# Reading a nanobody interface on YycN, mutation by mutation

A glutamate sits in a loop of YycN, a putative N-acetyltransferase from Acidithiobacillus, with aromatic and other nonpolar side chains nearby. Our binder, a nanobody, addresses this patch and the surrounding helices and strands.

Target sequence: MIDPIHKISYVAMPAEYISSFTAALIKHHSTQLRQAMNCSEEMAQLITMQQIQELQKKKHEPSHQYLVAAQWQRDIIGGAWYYAPPKQVAILQWLMIEPAFQGQGHGKRLLAHVIAQSCSAESVGLALHVFIANHKSVSLYEGMGFSDVGKEMYLTW

Starting nanobody: QVQLVETGGGLVQAGGSLRLSCVASGGSSDWTPTGWFRQAPGKERDFVAGIGYFTDNTYYQDSVKGRFTISRDNAKNTVYLQMNSLKPEDTAVYYCKAAKEGPGGNGDFIDVWGRGTLVTVSS

This is the structural model for those sequences.
């Protein structure tokens, strides 16, 4: 008998969703930066695009970049973008579960999948970024064994 | 403060149809209705149908597939559930759910629920 939780599988992100998944990353990150820095939308978008360009430069090194999708009943419901080189700390770049499926543990299971895949790829840990205002995600990550290593601080005018 | 208003519930005979609507109003414009859940007496709240944020897919629980259709009107910030070929086992309180981007990275969202609308399907 298959447990309903085991209806989720993890596959390579289908090409047709990559553009919209990336657009969701840009929109979400830009919104959070605007709120966190109390800056204009234009400034937040500029900073977000600069950060994405830095990640895309690493994407021209295609080794160890992974874009995985969570699939429920043959439908894509979320995904994660991560970098997992051997002998280095892996980096979770982006993770998202469709809002319609949130609150059911799918995000935690997808993150656990990324951790397991990074370990199998012989990475030595996993790092991520989370805005400090996101107390729920911070608590989740701490419960999974993540620890703070520093703060990123801004002064705007 | 955001409010979700469900309409369209009621009493209907088996084989009939109903159309539920859910409008998100008030609060910030960032709230987007994402789907429908239902709760029958003595049971847990179950997923019925949803619309994707980045996929733009429609999603259906197996028991309603082919009978129910979810749609969205972004201009009215409204989501609809067209329920056809209704069965007594579809009797439940139907809840609309909306989401907005949460305070933090990695695709976190904040949810709000409507008060629900009762659908009763008689044999």
């Amino acid at each position: 008998m298959i447990d309903p939780i085991h209806k989720i599988s993890y596959v390579a992100m289908p090409a047709e969703y990559i553009s919209s998944f990336t657009a969701a990353l840009i929109k979400h990150h830009s919104t959070q930066l605007r709120q966190a820095m109390n800056c204009s939308e234009e400034m937040a978008q500029l900073i977000t695009m600069q950060q994405i360009q830095e990640l895309q430069k690493k994407k021209h090194e295609p080794s160890h970049q992974y874009l995985v999708a969570a699939q429920w009943q043959r439908d894509i419901i979320g995904g994660a973008w991560y970098y997992a080189p051997p002998k280095q700390v892996a980096i979770l770049q982006w993770l998202m579960i469709e809002p319609a499926f949130q609150g059911q543990g799918h995000g935690k299971r997808l993150l656990a999948h990324v951790i397991a895949q990074s370990c199998s790829a012989e990475s030595v840990g996993l790092a991520l970024h989370v805005f400090i205002a996101n107390h729920k995600s911070v608590s989740l990550y701490e419960g999974m064994g993540f620890s703070d290593v520093g703060k990123e601080m801004y002064l705007t005018w | 403060q955001v409010q979700l208003v469900e309409t369209g519930g009621g009493l209907v005979q088996a084989g009939g149809s109903l159309r539920l609507s859910c409008v998100a109003s008030g609060g910030s414009s960032d709230w987007t209705p994402t789907g429908w859940f239902r709760q029958a007496p003595g049971k847990e709240r179950d997923f019925v149908a949803g619309i994707g944020y980045f996929t733009d897919n429609t999603y259906y629980q197996d028991s309603v597939k082919g009978r129910f259709t979810i749609s969205r009107d972004n201009a009215k910030n409204t989501v609809y559930l067209q329920m056809n070929s209704l069965k007594p086992e579809d009797t439940a309180v139907y809840y609309c759910k909306a989401a907005k981007e949460g305070p933090g990275g990695n695709g976190d969202f904040i949810d709000v629920w409507g008060r629900g609308t009762l659908v009763t399907v008689s044999s």

Every structure and binding outcome here comes from a prediction model, not from measurement. Residues are numbered sequentially along each chain, without an antibody numbering scheme. Mutations always belong to the binder, and each candidate is built on and compared with the reference, the best design so far.

## 1. T34G+E101M+F109M

What happens with a glycine in CDR1 and two methionines in CDR3? The combination is predicted to weaken binding. In the reference, binder T34 rests on target A100, binder E101 on target H28, and binder F109 on target M96, P99 and Q102. The candidate has no reliable pose, so lost packing is only a guess, and no single mutation can be blamed.

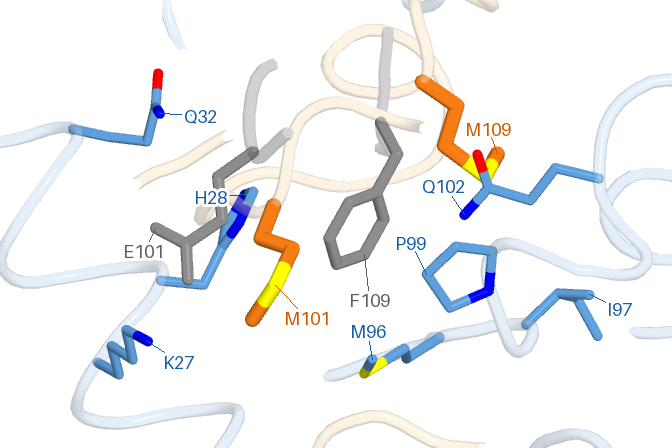
E101M and F109M overlaid on the reference pose near target H28, M96, P99 and Q102, with old side chains gray, new ones orange and target residues blue. In every panel, a dashed line is a polar contact in that particular model; the text goes by what most predictions agree on, which may be fewer bonds.

## 2. T32I+N106I

How do two isoleucines fare in place of polar residues? They are predicted to be tolerated. Binder position 32 makes no lasting contact either way. Binder I106 trades a side-chain hydrogen bond to target Y141 for packing against target L95, G107, L111, L140 and Y141, plus backbone bonds to target S137 and Y141. Binder G107 loses its bond to target Q102, so gains and losses may cancel.

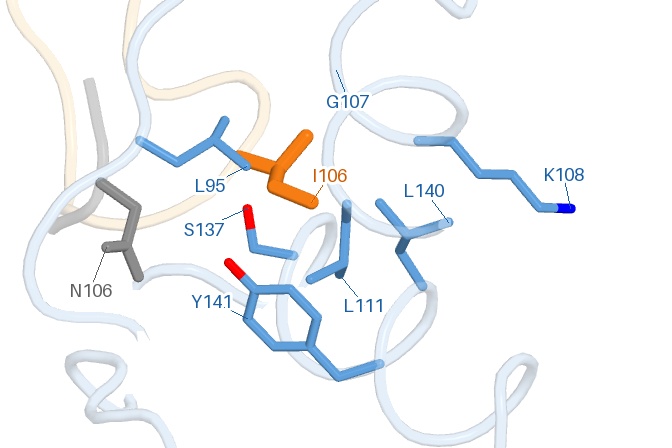
N106I among target L95, L111, L140 and Y141, with the old binder overlaid on the new pose.

## 3. T55S

Does one methyl group in CDR2 matter? Predicted binding is about unchanged. Binder T55 packs against target Y17 and I76 and hydrogen-bonds to target E98 through both backbone and side chain. Serine only grazes E98, and the contacts do not explain why this costs so little.

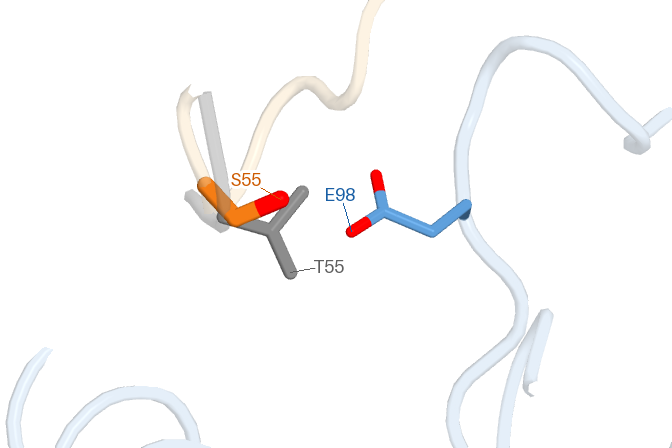
T55S beside target E98, with the old binder overlaid on the new pose.

## 4. G102Q+D108N

What do two new amides do in CDR3? They are predicted to be tolerated. Binder position 102 gives up its backbone hydrogen bond to target Q32. Binder N108 lies against target N134 just as the aspartate did, suggesting that this contact needs no charge.

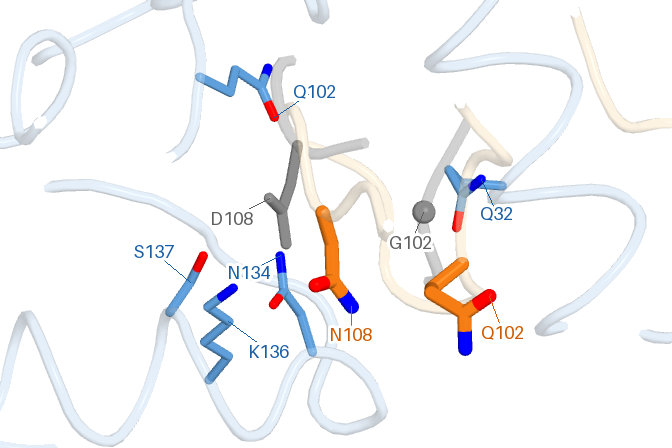
G102Q and D108N near target Q32 and N134.

## 5. G105S+D108S

And two serines in the same loop? The prediction again hardly moves. Binder S105 settles against target F131, which glycine only brushed. Binder S108 replaces packing on target N134 with a hydrogen bond to it, and its backbone bonds to target H28. Extra contacts need not improve a design.

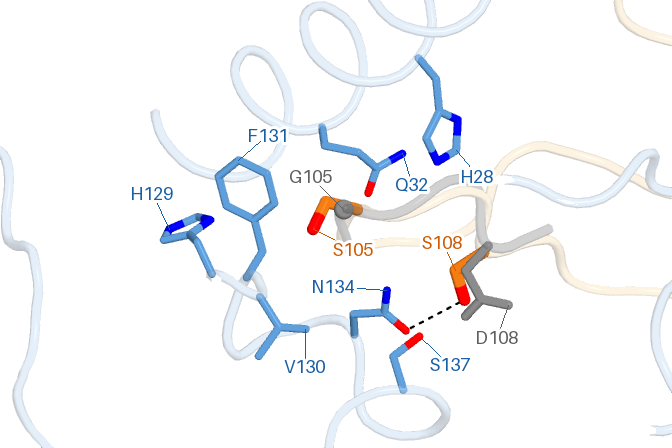
G105S and D108S near target H28, F131 and N134.

## 6. Y59R+G105F+N106Q

What follows from an arginine in CDR2 and two larger residues in CDR3? The set is predicted to be damaging. Binder Y59 normally lies against target D75, I77 and F101 and hydrogen-bonds to the backbone of target I76, a seat arginine may fill poorly. But the candidate also adds a ring at lightly engaged binder G105 and lengthens binder N106, the partner of target Y141. Without a trustworthy pose, the cause stays open.

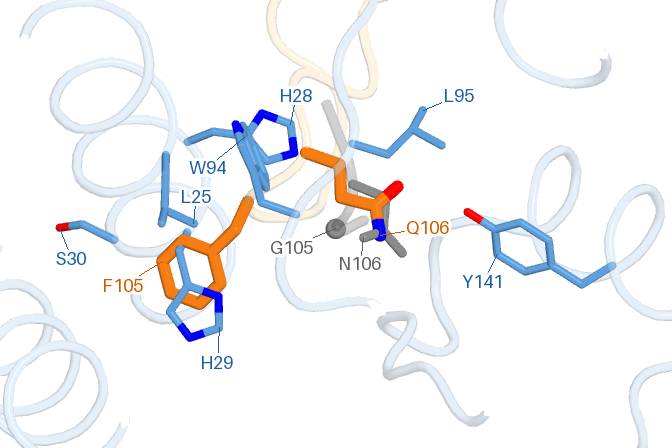
G105F and N106Q overlaid on the reference pose near target H28, W94, L95 and Y141.

## 7. T34N

How does an amide serve in CDR1? It is predicted to be tolerated. Binder N34 keeps the threonine's contact with target A100, which binder K97 now touches too. Branching near the backbone appears unnecessary here.

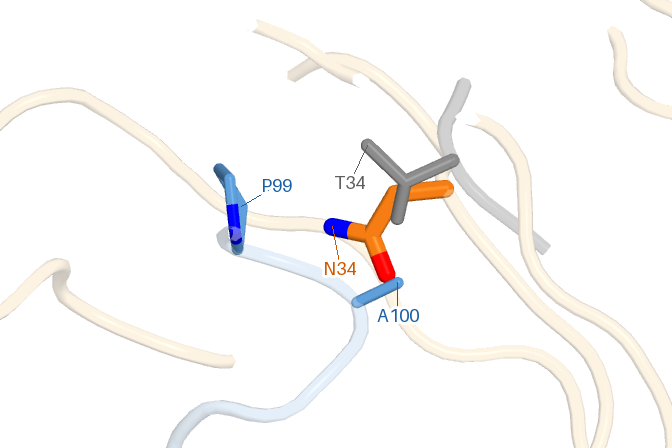
T34N next to target P99 and A100.

## 8. F54S+A99I

What if a CDR2 residue shrinks while a CDR3 residue grows? This is predicted to weaken binding, and no dependable pose emerges. Binder F54 packs among target S20, F21, G78, M96 and E98, and serine would probably leave that space underfilled. Isoleucine might also crowd target P99, which binder A99 only skims. The two effects cannot be separated.

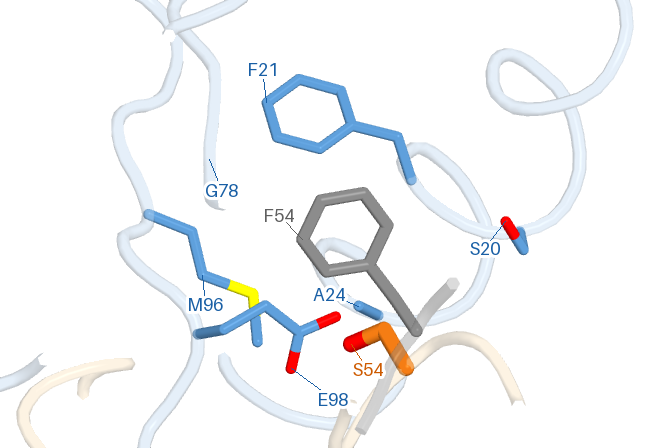
F54S overlaid on the reference pose among target S20, F21, M96 and E98.

## 9. I51L

What does moving a methyl branch in CDR2 do? It is predicted to strengthen binding greatly, and I51L enters the reference. Either residue at binder position 51 scarcely reaches target A100, and the one new contact brings binder K65 near the like-charged target R74. The contacts do not explain the gain; leucine may act indirectly, by shaping CDR2.

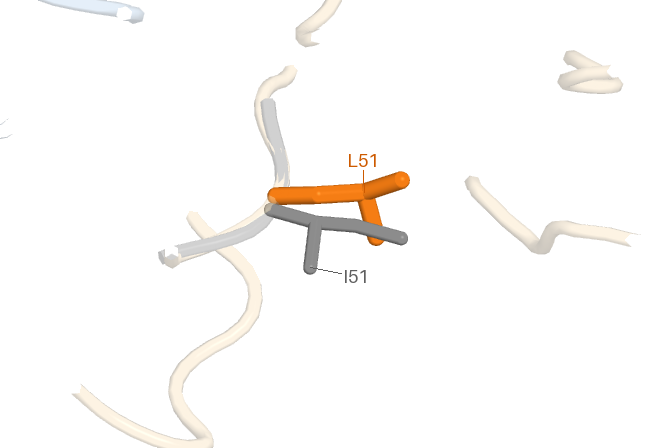
I51L, with no target residue close enough to be drawn.

## 10. F54I+N106I

How do isoleucines fare at these two positions? The pair is predicted to be advantageous, and both are carried forward. In the current reference, binder F54 contacts target A24, M96, E98 and P99. Isoleucine keeps the backbone bond to E98 and all that packing except P99, while adding target S20 and F21.

Binder position 106 moves from target W94 to target L92, L95 and Y141. Elsewhere, binder Y59 gains a bond to target E98, and binder F109 loses contact with target H28 and K136. Both isoleucines find nonpolar company, but neither can take sole credit.

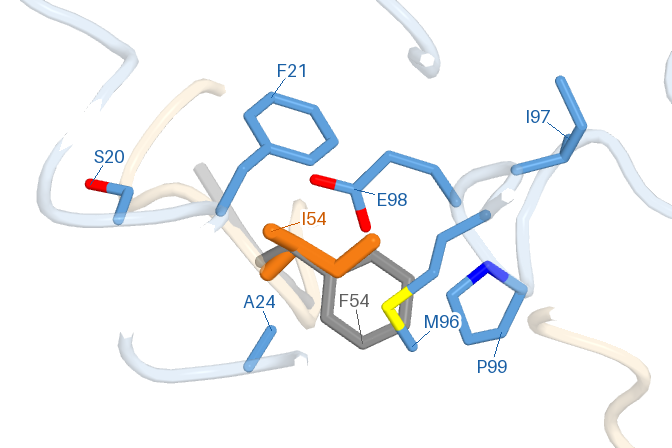
F54I among target S20, F21, A24, M96 and E98.

## 11. L51I+A99S+I106F

What comes of restoring I51 alongside two CDR3 mutations? The result is predicted to be severely damaging. Binder positions 51 and 99 remain marginal contacts. Binder F106 keeps target L95 but exchanges target L92 and Y141 for W94. Binder Y59 stops packing on target E98 and binder D62 lets go of target Q73, hinting at disturbance well beyond CDR3.

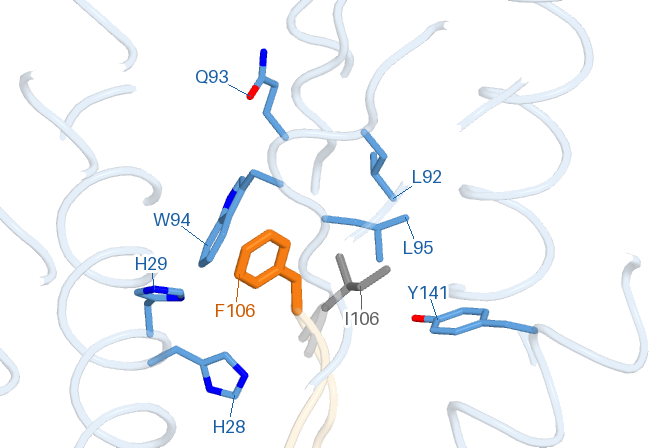
I106F near target L92, W94, L95 and Y141.

## 12. L51I

What does that reversion do alone? It is predicted to weaken binding sharply, so it could account for the previous result. Binder I51 has no stable target contact, yet binder Y59 loses its packing and hydrogen bond with target E98, and binder F37 leaves target Q104. This supports the inference that leucine positions other residues.

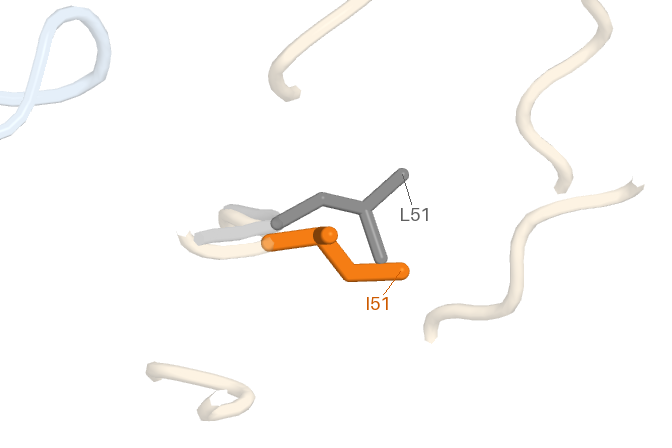
L51I, with no target residue near enough to appear.

## 13. T34I+G102Q

What about isoleucine in CDR1 with glutamine in CDR3? Predicted binding stays about level. Binder I34 reaches target P99 as well as A100. Meanwhile, binder position 102 loses its bond to target Q32, and binder P103 and G104 lose their hold on target N134. Better packing in one loop may offset loosening in the other.

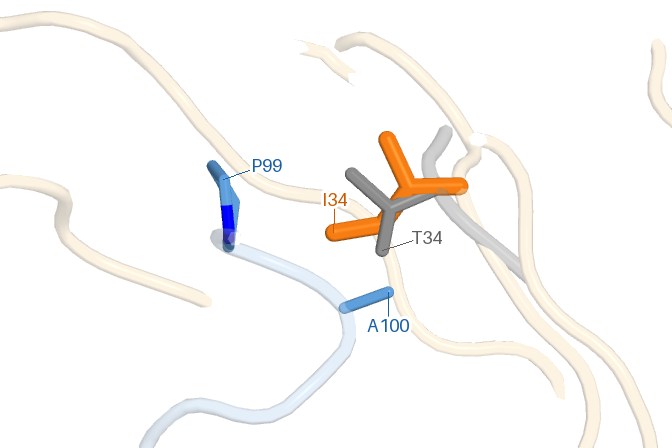
T34I beside target P99 and A100.

## 14. F109S

How does the design respond when a CDR3 ring becomes a hydroxyl? The mutation is predicted to be tolerated. Binder F109 packs on target P99 and Q102 and bonds to Q102 through its backbone; serine offers just a side-chain bond to Q102. Although binder G102 also loses its bond to target Q32, the ring seems dispensable in this setting.

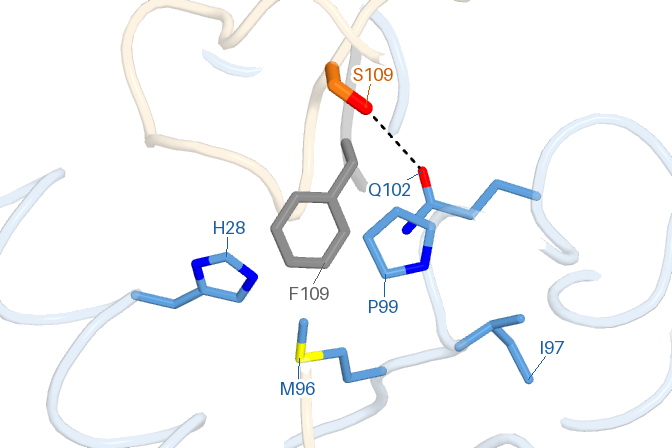
F109S near target P99 and Q102.

## 15. G102Y+G104D

What happens when two CDR3 glycines acquire side chains? The model predicts little difference. Both lose their backbone bonds to target Q32, and binder position 104 loses another to target N134. Binder Y102 leans on target K27, binder D104 makes only glancing contacts, and binder F109 gains a backbone bond to target K136. The loop seems able to swap partners cheaply.

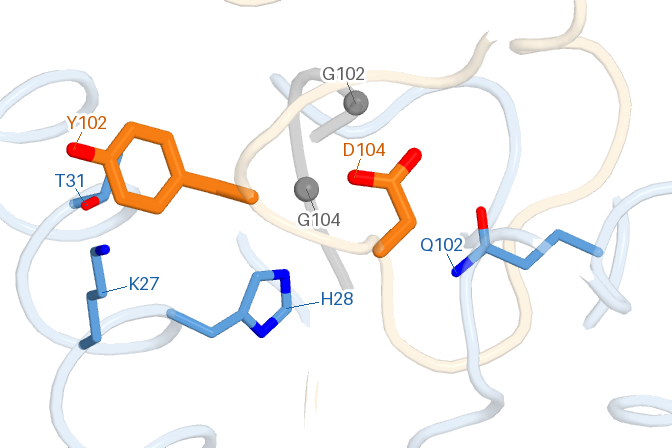
G102Y and G104D near target K27, H28 and Q102, with the old binder overlaid on the new pose.

## 16. T34L+G105S+I106D

Where do a leucine, a serine and an aspartate lead? Together they are predicted to strengthen binding, and all three join the reference. Binder L34 covers target P99 and A100, while binder S105 gives up a backbone bond to target H28.

Binder D106 leaves the isoleucine's nonpolar patch, packs on target Q102 and G103, and hydrogen-bonds to the G103 backbone, a natural partner for a carboxylate. Binder N57 gains a bond to the backbone of target I76, though binder Y59 releases target E98. The benefit belongs to the set as a whole.

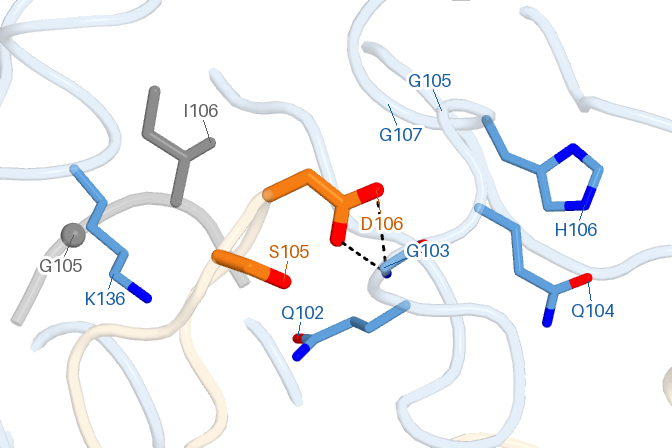
G105S and I106D near target Q102, G103 and K136, with the old binder overlaid on the new pose.

## 17. G52Y

What does a tyrosine do in place of this CDR2 glycine? It is predicted to be highly damaging. Binder G52 just brushes target E98, whereas tyrosine packs on target D75 and E98 and hydrogen-bonds to D75. But the pose shifts, and binder L34, F37 and F47 lose target A100, Q104 and W72, respectively. The ring probably needs more room than the original pose allows.

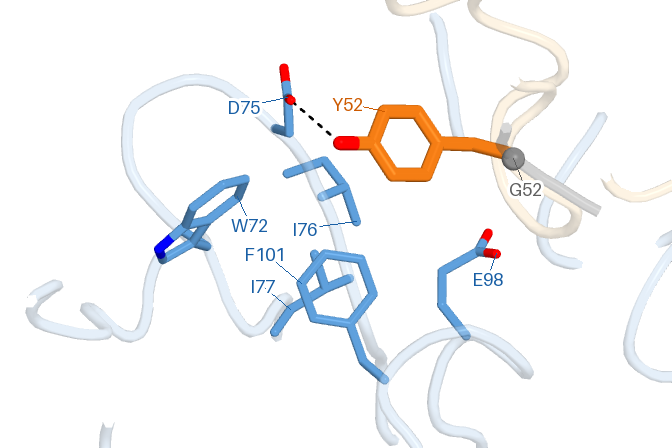
G52Y near target W72, D75 and E98.

## What YycN wants from a binder

The best design is candidate 16, which differs from the start by T34L+I51L+F54I+G105S+N106D. It is predicted to bind far better, with a confidently modelled interface.

Final nanobody: QVQLVETGGGLVQAGGSLRLSCVASGGSSDWTPLGWFRQAPGKERDFVAGLGYITDNTYYQDSVKGRFTISRDNAKNTVYLQMNSLKPEDTAVYYCKAAKEGPGSDGDFIDVWGRGTLVTVSS

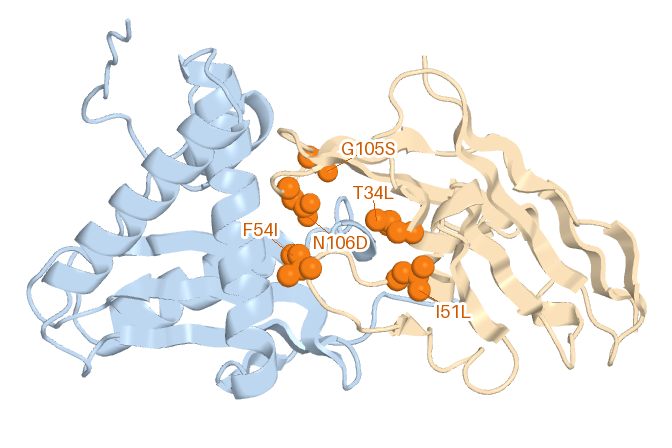
The final complex, with the target pale blue, the binder pale orange and side chains that differ from the start as orange spheres.

The predictions favor an interface centered on CDR2. Binder Y53, I54 and T55 all hydrogen-bond through their backbones to target E98. Binder position 54 appears to suit a hydrophobic side chain against target F21, A24 and M96, while position 55 accepts threonine or serine. Binder N57 and Y59 bond to the backbone of target I76, and the rings of binder Y59 and F47 meet target F101, with F47 also covering target W72. The clearest single preference is leucine over isoleucine at binder position 51, despite its minimal contact.

Around this core, the predictions allow more freedom. Binder position 34 accepts several side chains, with the aliphatic ones reaching both target P99 and A100. Binder K97, never mutated, bonds to the target backbone at P99 and Q102. Binder position 106 can use isoleucine on a nonpolar patch or, as in the best design, aspartate against the target loop, and positions 102, 104, 108 and 109 tolerate substitution.

Above all, the predictions argue against isoleucine at binder position 51 and a bulky ring in place of binder G52. With less certainty, since these mutations come only in combinations, they also discourage glycine at 34, serine at 54 and arginine at 59.